The starting design was a 70-residue minibinder that laid two helices against CbiX, a cobalamin (vitamin B12) biosynthesis protein from Archaeoglobales.

Target: MIGLIILGHGSNLPDYRKVVEMHRERLEKLGIFEEVRTAYVIEEPKLTDVLRDMRSKKVLVVPLFIAYGEHLREIEKALSEFGDKVVICDPIGESELVTYAILISALRRINVLSFE

Starting binder: DKAMEKLQALVFRLLFYFTKMEILEELAEKSGSDKRRASYERRYEKAEVKFLKIRVKVIKLRNEIAEANQ

In silico complex, binder last:
């Protein structure tokens, strides 16, 4: 019984949340987690509120960041009330899969380049 | 160590078939021919069978790794 939270930083740009929700939906469709939720650092819903609402016995939190930066201590403090029920993962930006995504993204536009 | 490596490999295979299903679904929707649509739909169904079998393996191995860590 394992749940997942995608933890975004947040943004006042409306497309930001749409992209995060797109990933939530994809991960939900994979069907390997009991619950897949989103939470944000600077806007609602907040991480701790989402954790209180979840039914899962264990929860993995994946930060949708390039790196932790200044947020790590705040996130760890927020998670302390949940004990070993929740584990925070490395930010997605540290994954070599992000390197592959960058490569693929660039190569999609290779045929648009002009060398003349 | 070996268990995590195996889990990663299964997850890549899972994502391969998930993506294949999405592409085939889109191609079927955009097809102007009943014959092409039917072909894409059959290929989708074959990919889905593989996806579902791999998903079972992913969940099982994930749970085994989690239980071993206590």
């Amino acid at each position: 019984m394992i749940g997942l939270i995608i933890l975004g930083h947040g943004s006042n740009l409306p497309d930001y949340r749409k992209v995060v929700e797109m990933h939530r939906e994809r991960l939900e469709k994979l069907g390997i987690f009991e619950e897949v939720r989103t939470a944000y650092v600077i806007e609602e819903p907040k991480l701790t509120d989402v954790l209180r609402d979840m039914r899962s016995k264990k929860v993995l939190v994946v930060p949708l960041f390039i790196a932790y930066g200044e947020h790590l201590r705040e996130i760890e403090k927020a998670l302390s009330e949940f004990g070993d029920k929740v584990v925070i993962c490395d930010p997605i930006g540290e994954s070599e899969l992000v390197t592959y995504a960058i490569l693929i993204s660039a190569l999609r536009r290779i045929n648009v380049l002009s060398f003349e | 160590d070996k268990a995590m490596e195996k889990l990663q490999a299964l997850v890549f295979r899972l994502l391969f078939y998930f993506t294949k299903m999405e592409i085939l679904e889109e191609l079927a929707e955009k097809s102007g021919s009943d014959k092409r649509r039917a072909s894409y739909e059959r290929r989708y169904e074959k990919a889905e069978v593989k996806f579902l079998k791999i998903r079972v393996k992913v969940i099982k191995l994930r749970n085994e790794i989690a239980e071993a860590n206590q």

All structures and effects on binding were computed rather than measured. On the binder's first helix, L15 and F18 rested on target L30, F18 also met target K29, and F12 touched target L97. On the second helix, F51 joined the cluster around target L30, while V58 and I59 covered target I32. Binder R55 lay against target G31 and I32, and R62 against target I2. These arginines also hydrogen-bonded to the target backbone, at L30 and I32 respectively.

## Mutant 1: F18L and R62K

With F18L and R62K, predicted affinity fell sharply. The mutant could not be placed reliably on the target. Leucine offers less surface than the ring that had covered target K29 and L30, and lysine might not reproduce arginine's backbone hydrogen bond, but neither change was isolated. The starting sequence remained the working design.

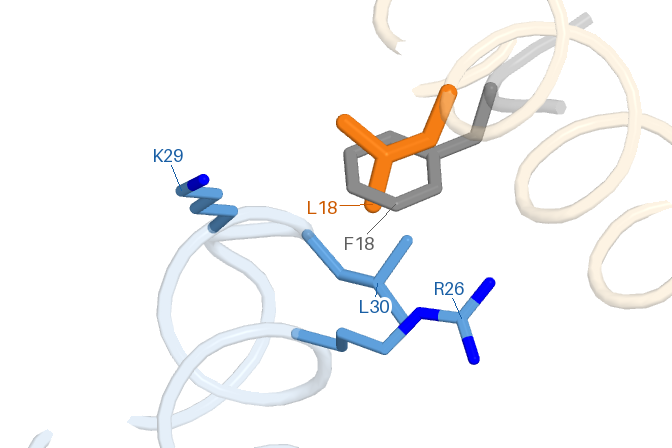
F18L beside target R26, K29 and L30, with the old side chain in gray, the new one in orange and target residues in blue. Dashes in these pictures mark polar contacts in a single prediction; some don't hold up in repeat predictions, and the text doesn't count them.

## Mutant 2: V11L

V11L left predicted affinity about the same. On the first helix, valine had made no lasting contact, and leucine only grazed target I32. Binder E22 gained a salt bridge to target R26 while V58 lost its contact with target I32, shifts that may have offset each other. The change was not kept.

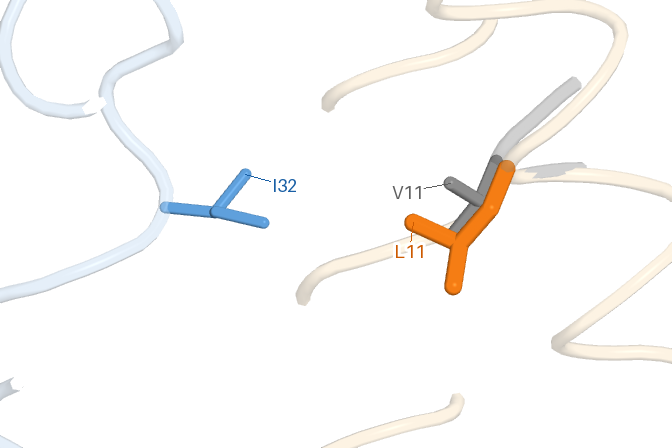
V11L near target I32.

## Mutant 3: S31E

Predicted affinity was essentially unchanged by S31E. Neither serine nor glutamate engaged the target from this binder loop, and the working design stayed as it was.

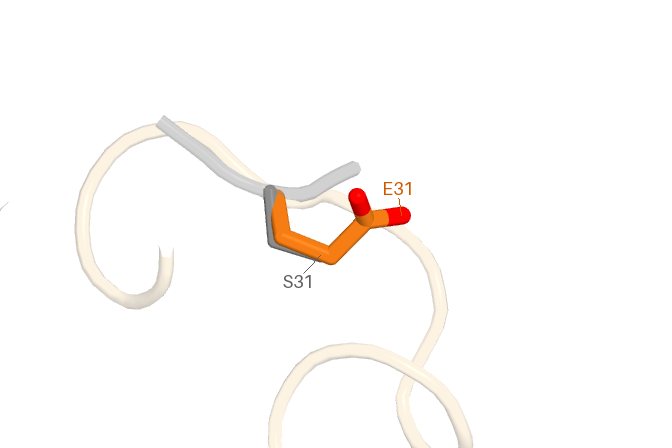
S31E, with no target residue close enough to show.

## Mutant 4: S31E and R62M

Pairing S31E with R62M increased predicted affinity. Methionine gave up arginine's backbone hydrogen bond but nestled against target I2, I32 and F33; binder R55 also lost its hydrogen bond. Since S31E alone had been neutral, R62M probably supplied the gain, its flexible, nonpolar side chain suiting this hydrophobic patch better than a charged one. Both changes entered the working design.

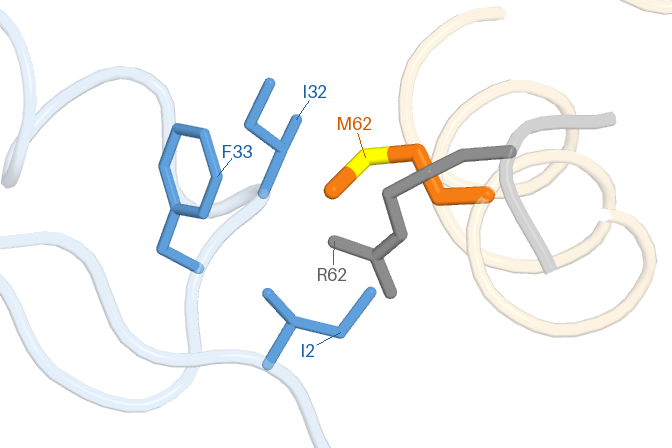
R62M beside target I2, I32 and F33.

## Mutant 5: M62L

Predicted affinity decreased with M62L. Leucine still touched target I32 but no longer reached I2 or F33. Hydrophobicity alone was apparently insufficient, and methionine's longer, unbranched chain seemed to matter. M62 stayed.

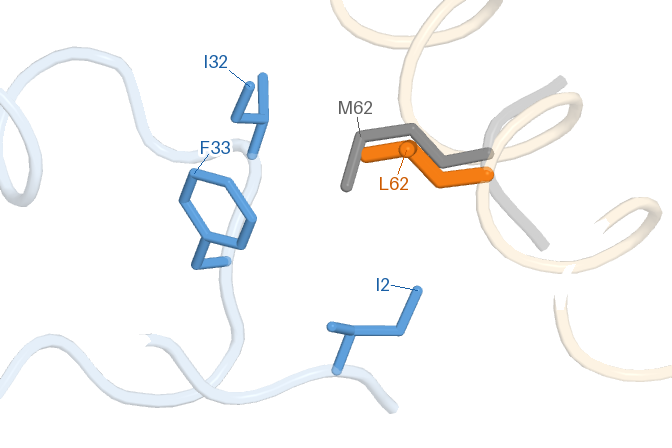
M62L with target I2, I32 and F33.

## Mutant 6: V58F and M62V

V58F and M62V together brought a large fall in predicted affinity. No dependable bound arrangement emerged. Valine was probably too short to span the patch that M62 had covered, and a ring at binder position 58 may have crowded target I32. Either could have been responsible, and both were discarded.

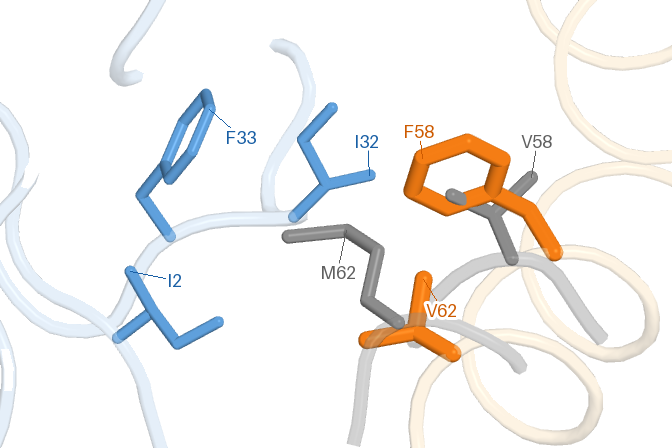
V58F and M62V near target I2, I32 and F33.

## Mutant 7: Q8M and F12A

After Q8M and F12A, predicted affinity held steady. Binder position 8 made no stable contact in either form, and alanine removed the contact between F12 and target L97. That contact therefore seemed to contribute little. Neither change was carried forward.

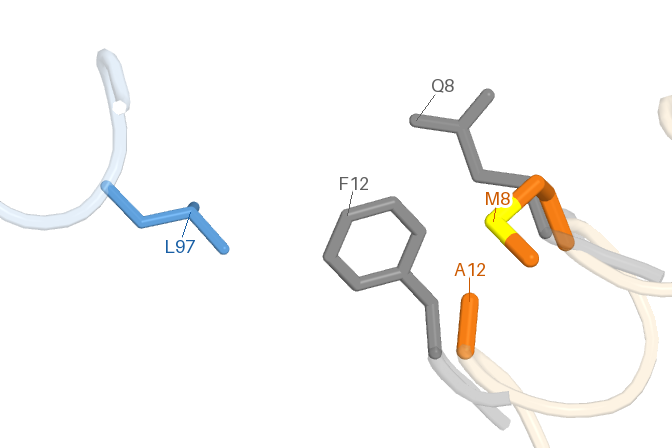
Q8M and F12A, shown with target L97.

## Mutant 8: L15M and E22N

The combination of L15M and E22N decreased predicted affinity. Methionine sat on target L30 as leucine had, binder L14 joined it there, and position 22 had no persistent partner before or after. These contacts did not explain the decrease, although removing a negative charge near target R26 may have played a part. The pair was dropped.

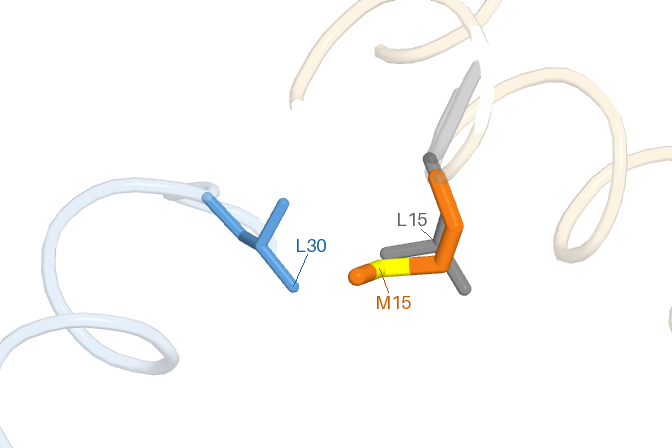
L15M beside target L30.

## Mutant 9: R55E and I59S

Predicted affinity fell steeply with R55E and I59S. Both original residues had lain against target I32, with R55 also covering target G31, and the mutant had no trustworthy placement. A shorter, acidic side chain and a small polar one plausibly stripped nonpolar cover from this target loop. Their separate effects were unknown, and neither was kept.

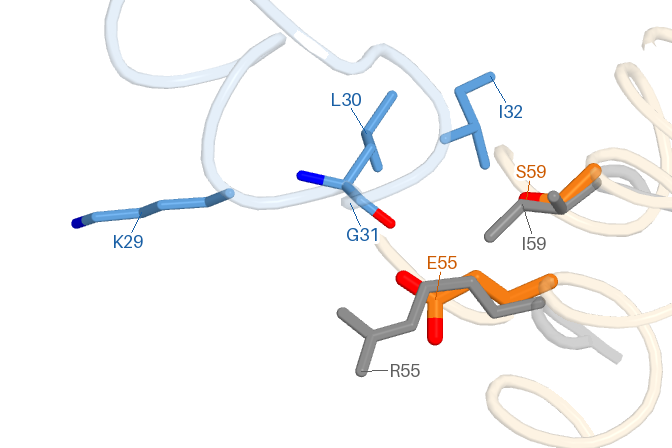
R55E and I59S with target K29, L30, G31 and I32.

## Mutant 10: L15W

With L15W, predicted affinity rose. Tryptophan retained the contact with target L30 and extended to target R26, while binder L14 also settled against L30. The broad indole ring likely covered more of the target helix, where an arginine side chain can offer a good surface for an aromatic group. W15 joined the working design.

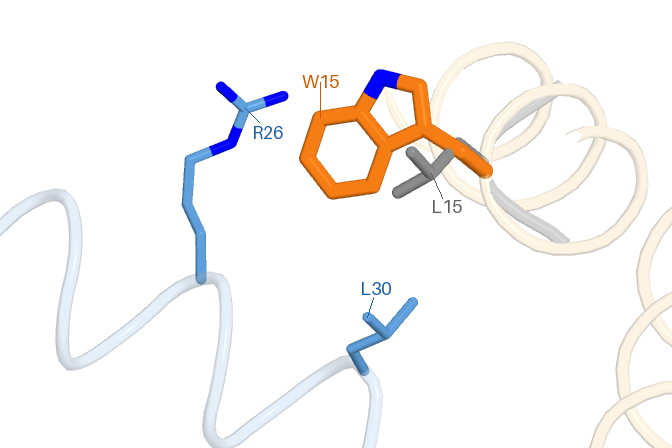
L15W beside target R26 and L30.

## Mutant 11: M62S

M62S greatly decreased predicted affinity. Serine held none of methionine's contacts with target I2, I32 and F33, and a new contact between binder L14 and target I32 did not compensate. This again suggested a need for nonpolar reach, and M62 was retained.

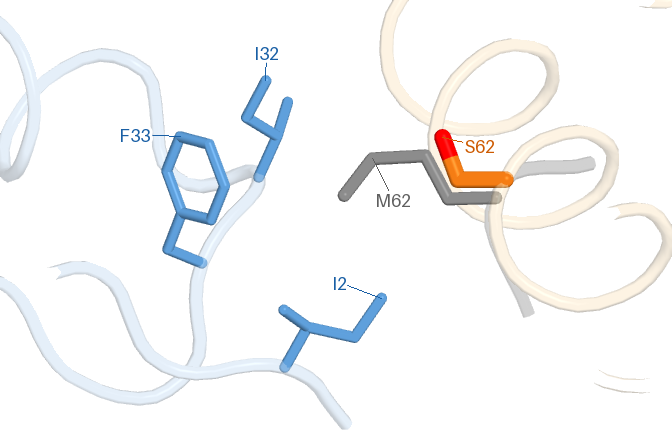
M62S with target I2, I32 and F33.

## Mutant 12: F51M

On making F51M, predicted affinity fell. Phenylalanine had leaned on target L30 from the second helix, whereas methionine made no lasting contact. Binder R55 regained its hydrogen bond to the backbone of target L30, but the ring's packing was apparently worth more. F51 stayed.

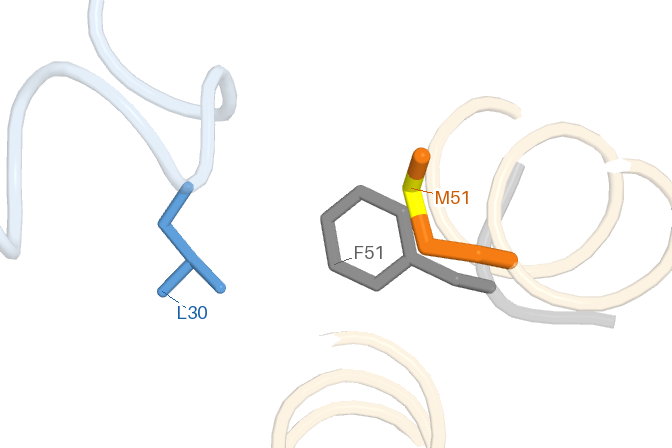
F51M near target L30.

## Mutant 13: F18Y and N63R

F18Y with N63R produced a decrease in predicted affinity. Tyrosine preserved the contacts with target K29 and L30, but the salt bridge from binder E22 to target R26, by then present in the working design, disappeared. Binder N63 had brushed target M1 and I2, and arginine brushed only M1. The lost salt bridge was a plausible cause, though it could not be assigned to either change. Both were set aside.

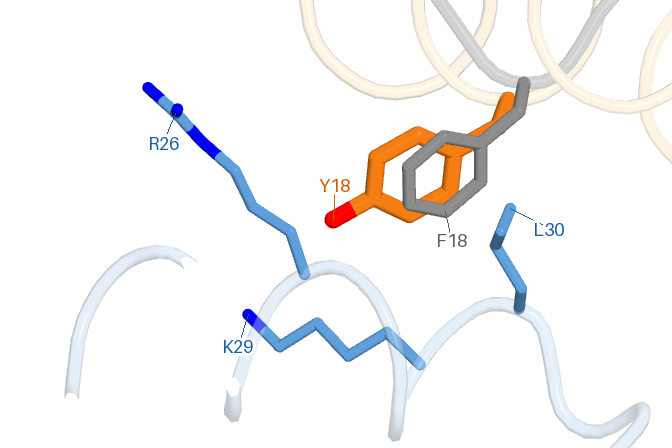
F18Y beside target R26, K29 and L30.

## Mutant 14: I59V and Q70F

Predicted affinity hardly moved with I59V and Q70F. The smaller valine still met target I32, and phenylalanine at the binder's previously unengaged C-terminus reached target K58. An added contact thus brought no net benefit, and the working design was left alone.

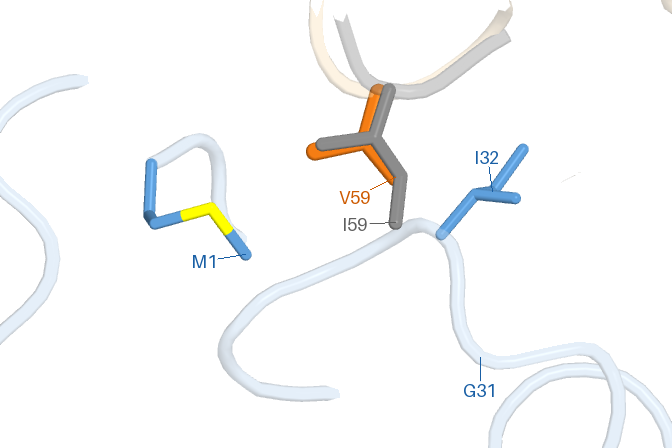
I59V with target M1, G31 and I32.

## Mutant 15: F12G and V56P

F12G and V56P together increased predicted affinity. Binder F12 no longer had a steady contact in the working design, V56 had none either, and neither replacement made one. Elsewhere, binder F18 gained a contact with target R26. Glycine and proline both tend to destabilize helices, so they may have adjusted how the binder sat, but contacts at the changed positions did not explain the gain. Both were adopted.

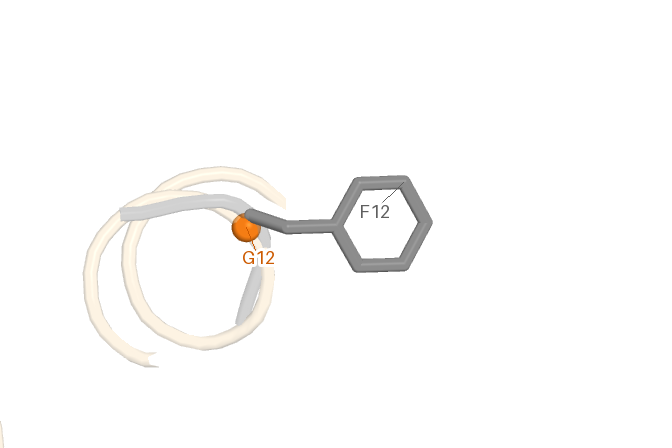
F12G, with no target residue near enough to draw.

## Mutant 16: M4F and R43K

M4F and R43K made no appreciable difference to predicted affinity. These positions, on the first and second binder helices respectively, had no stable target contact before or after. Neither change was retained.

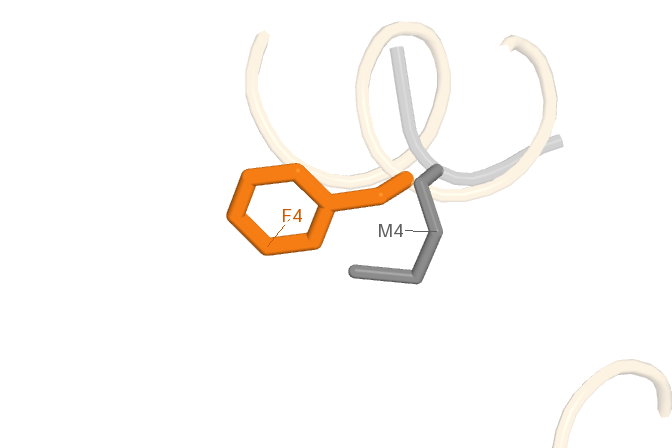
M4F, with no target residue close enough to appear.

## What the predictions favored

The best design overall came from mutant 15 and carried F12G, L15W, S31E, V56P and R62M. Its predicted affinity was far above that of the start, and its interface was modelled with confidence.

Final binder: DKAMEKLQALVGRLWFYFTKMEILEELAEKEGSDKRRASYERRYEKAEVKFLKIRPKVIKLMNEIAEANQ

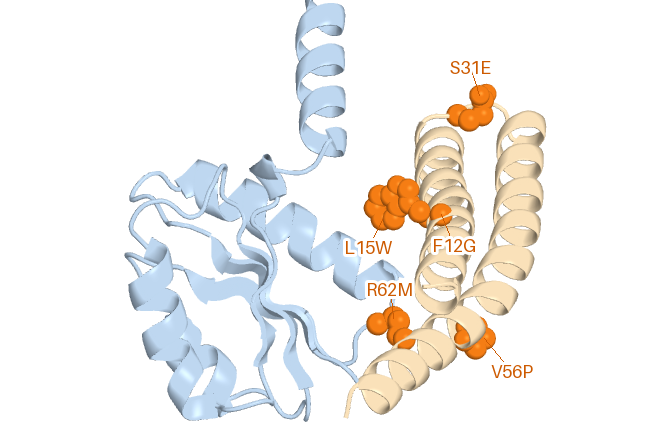
The final complex, with the target in pale blue, the binder in pale orange and side chains that differ from the start as orange spheres.

The predictions favored broad nonpolar cover of two neighboring target patches. At the target helix bearing R26, K29 and L30, they favored aromatic side chains at binder positions 15 and 51, accompanied by F18 and L14, with an acidic E22 paired to target R26. At the target loops bearing I2, I32 and F33, they favored a long, flexible, nonpolar methionine at binder position 62. The long side chain of R55 and the aliphatic V58 and I59 completed the cover of target I32.

The evidence was clearest for binder positions 15, 51 and 62, which were each changed alone. The predictions argued against shorter or polar residues at 62 and against losing the ring at 51. More tentatively, because the changes came in pairs, they also disfavored replacing F18, enlarging V58, or putting acidic or small polar residues at 55 and 59.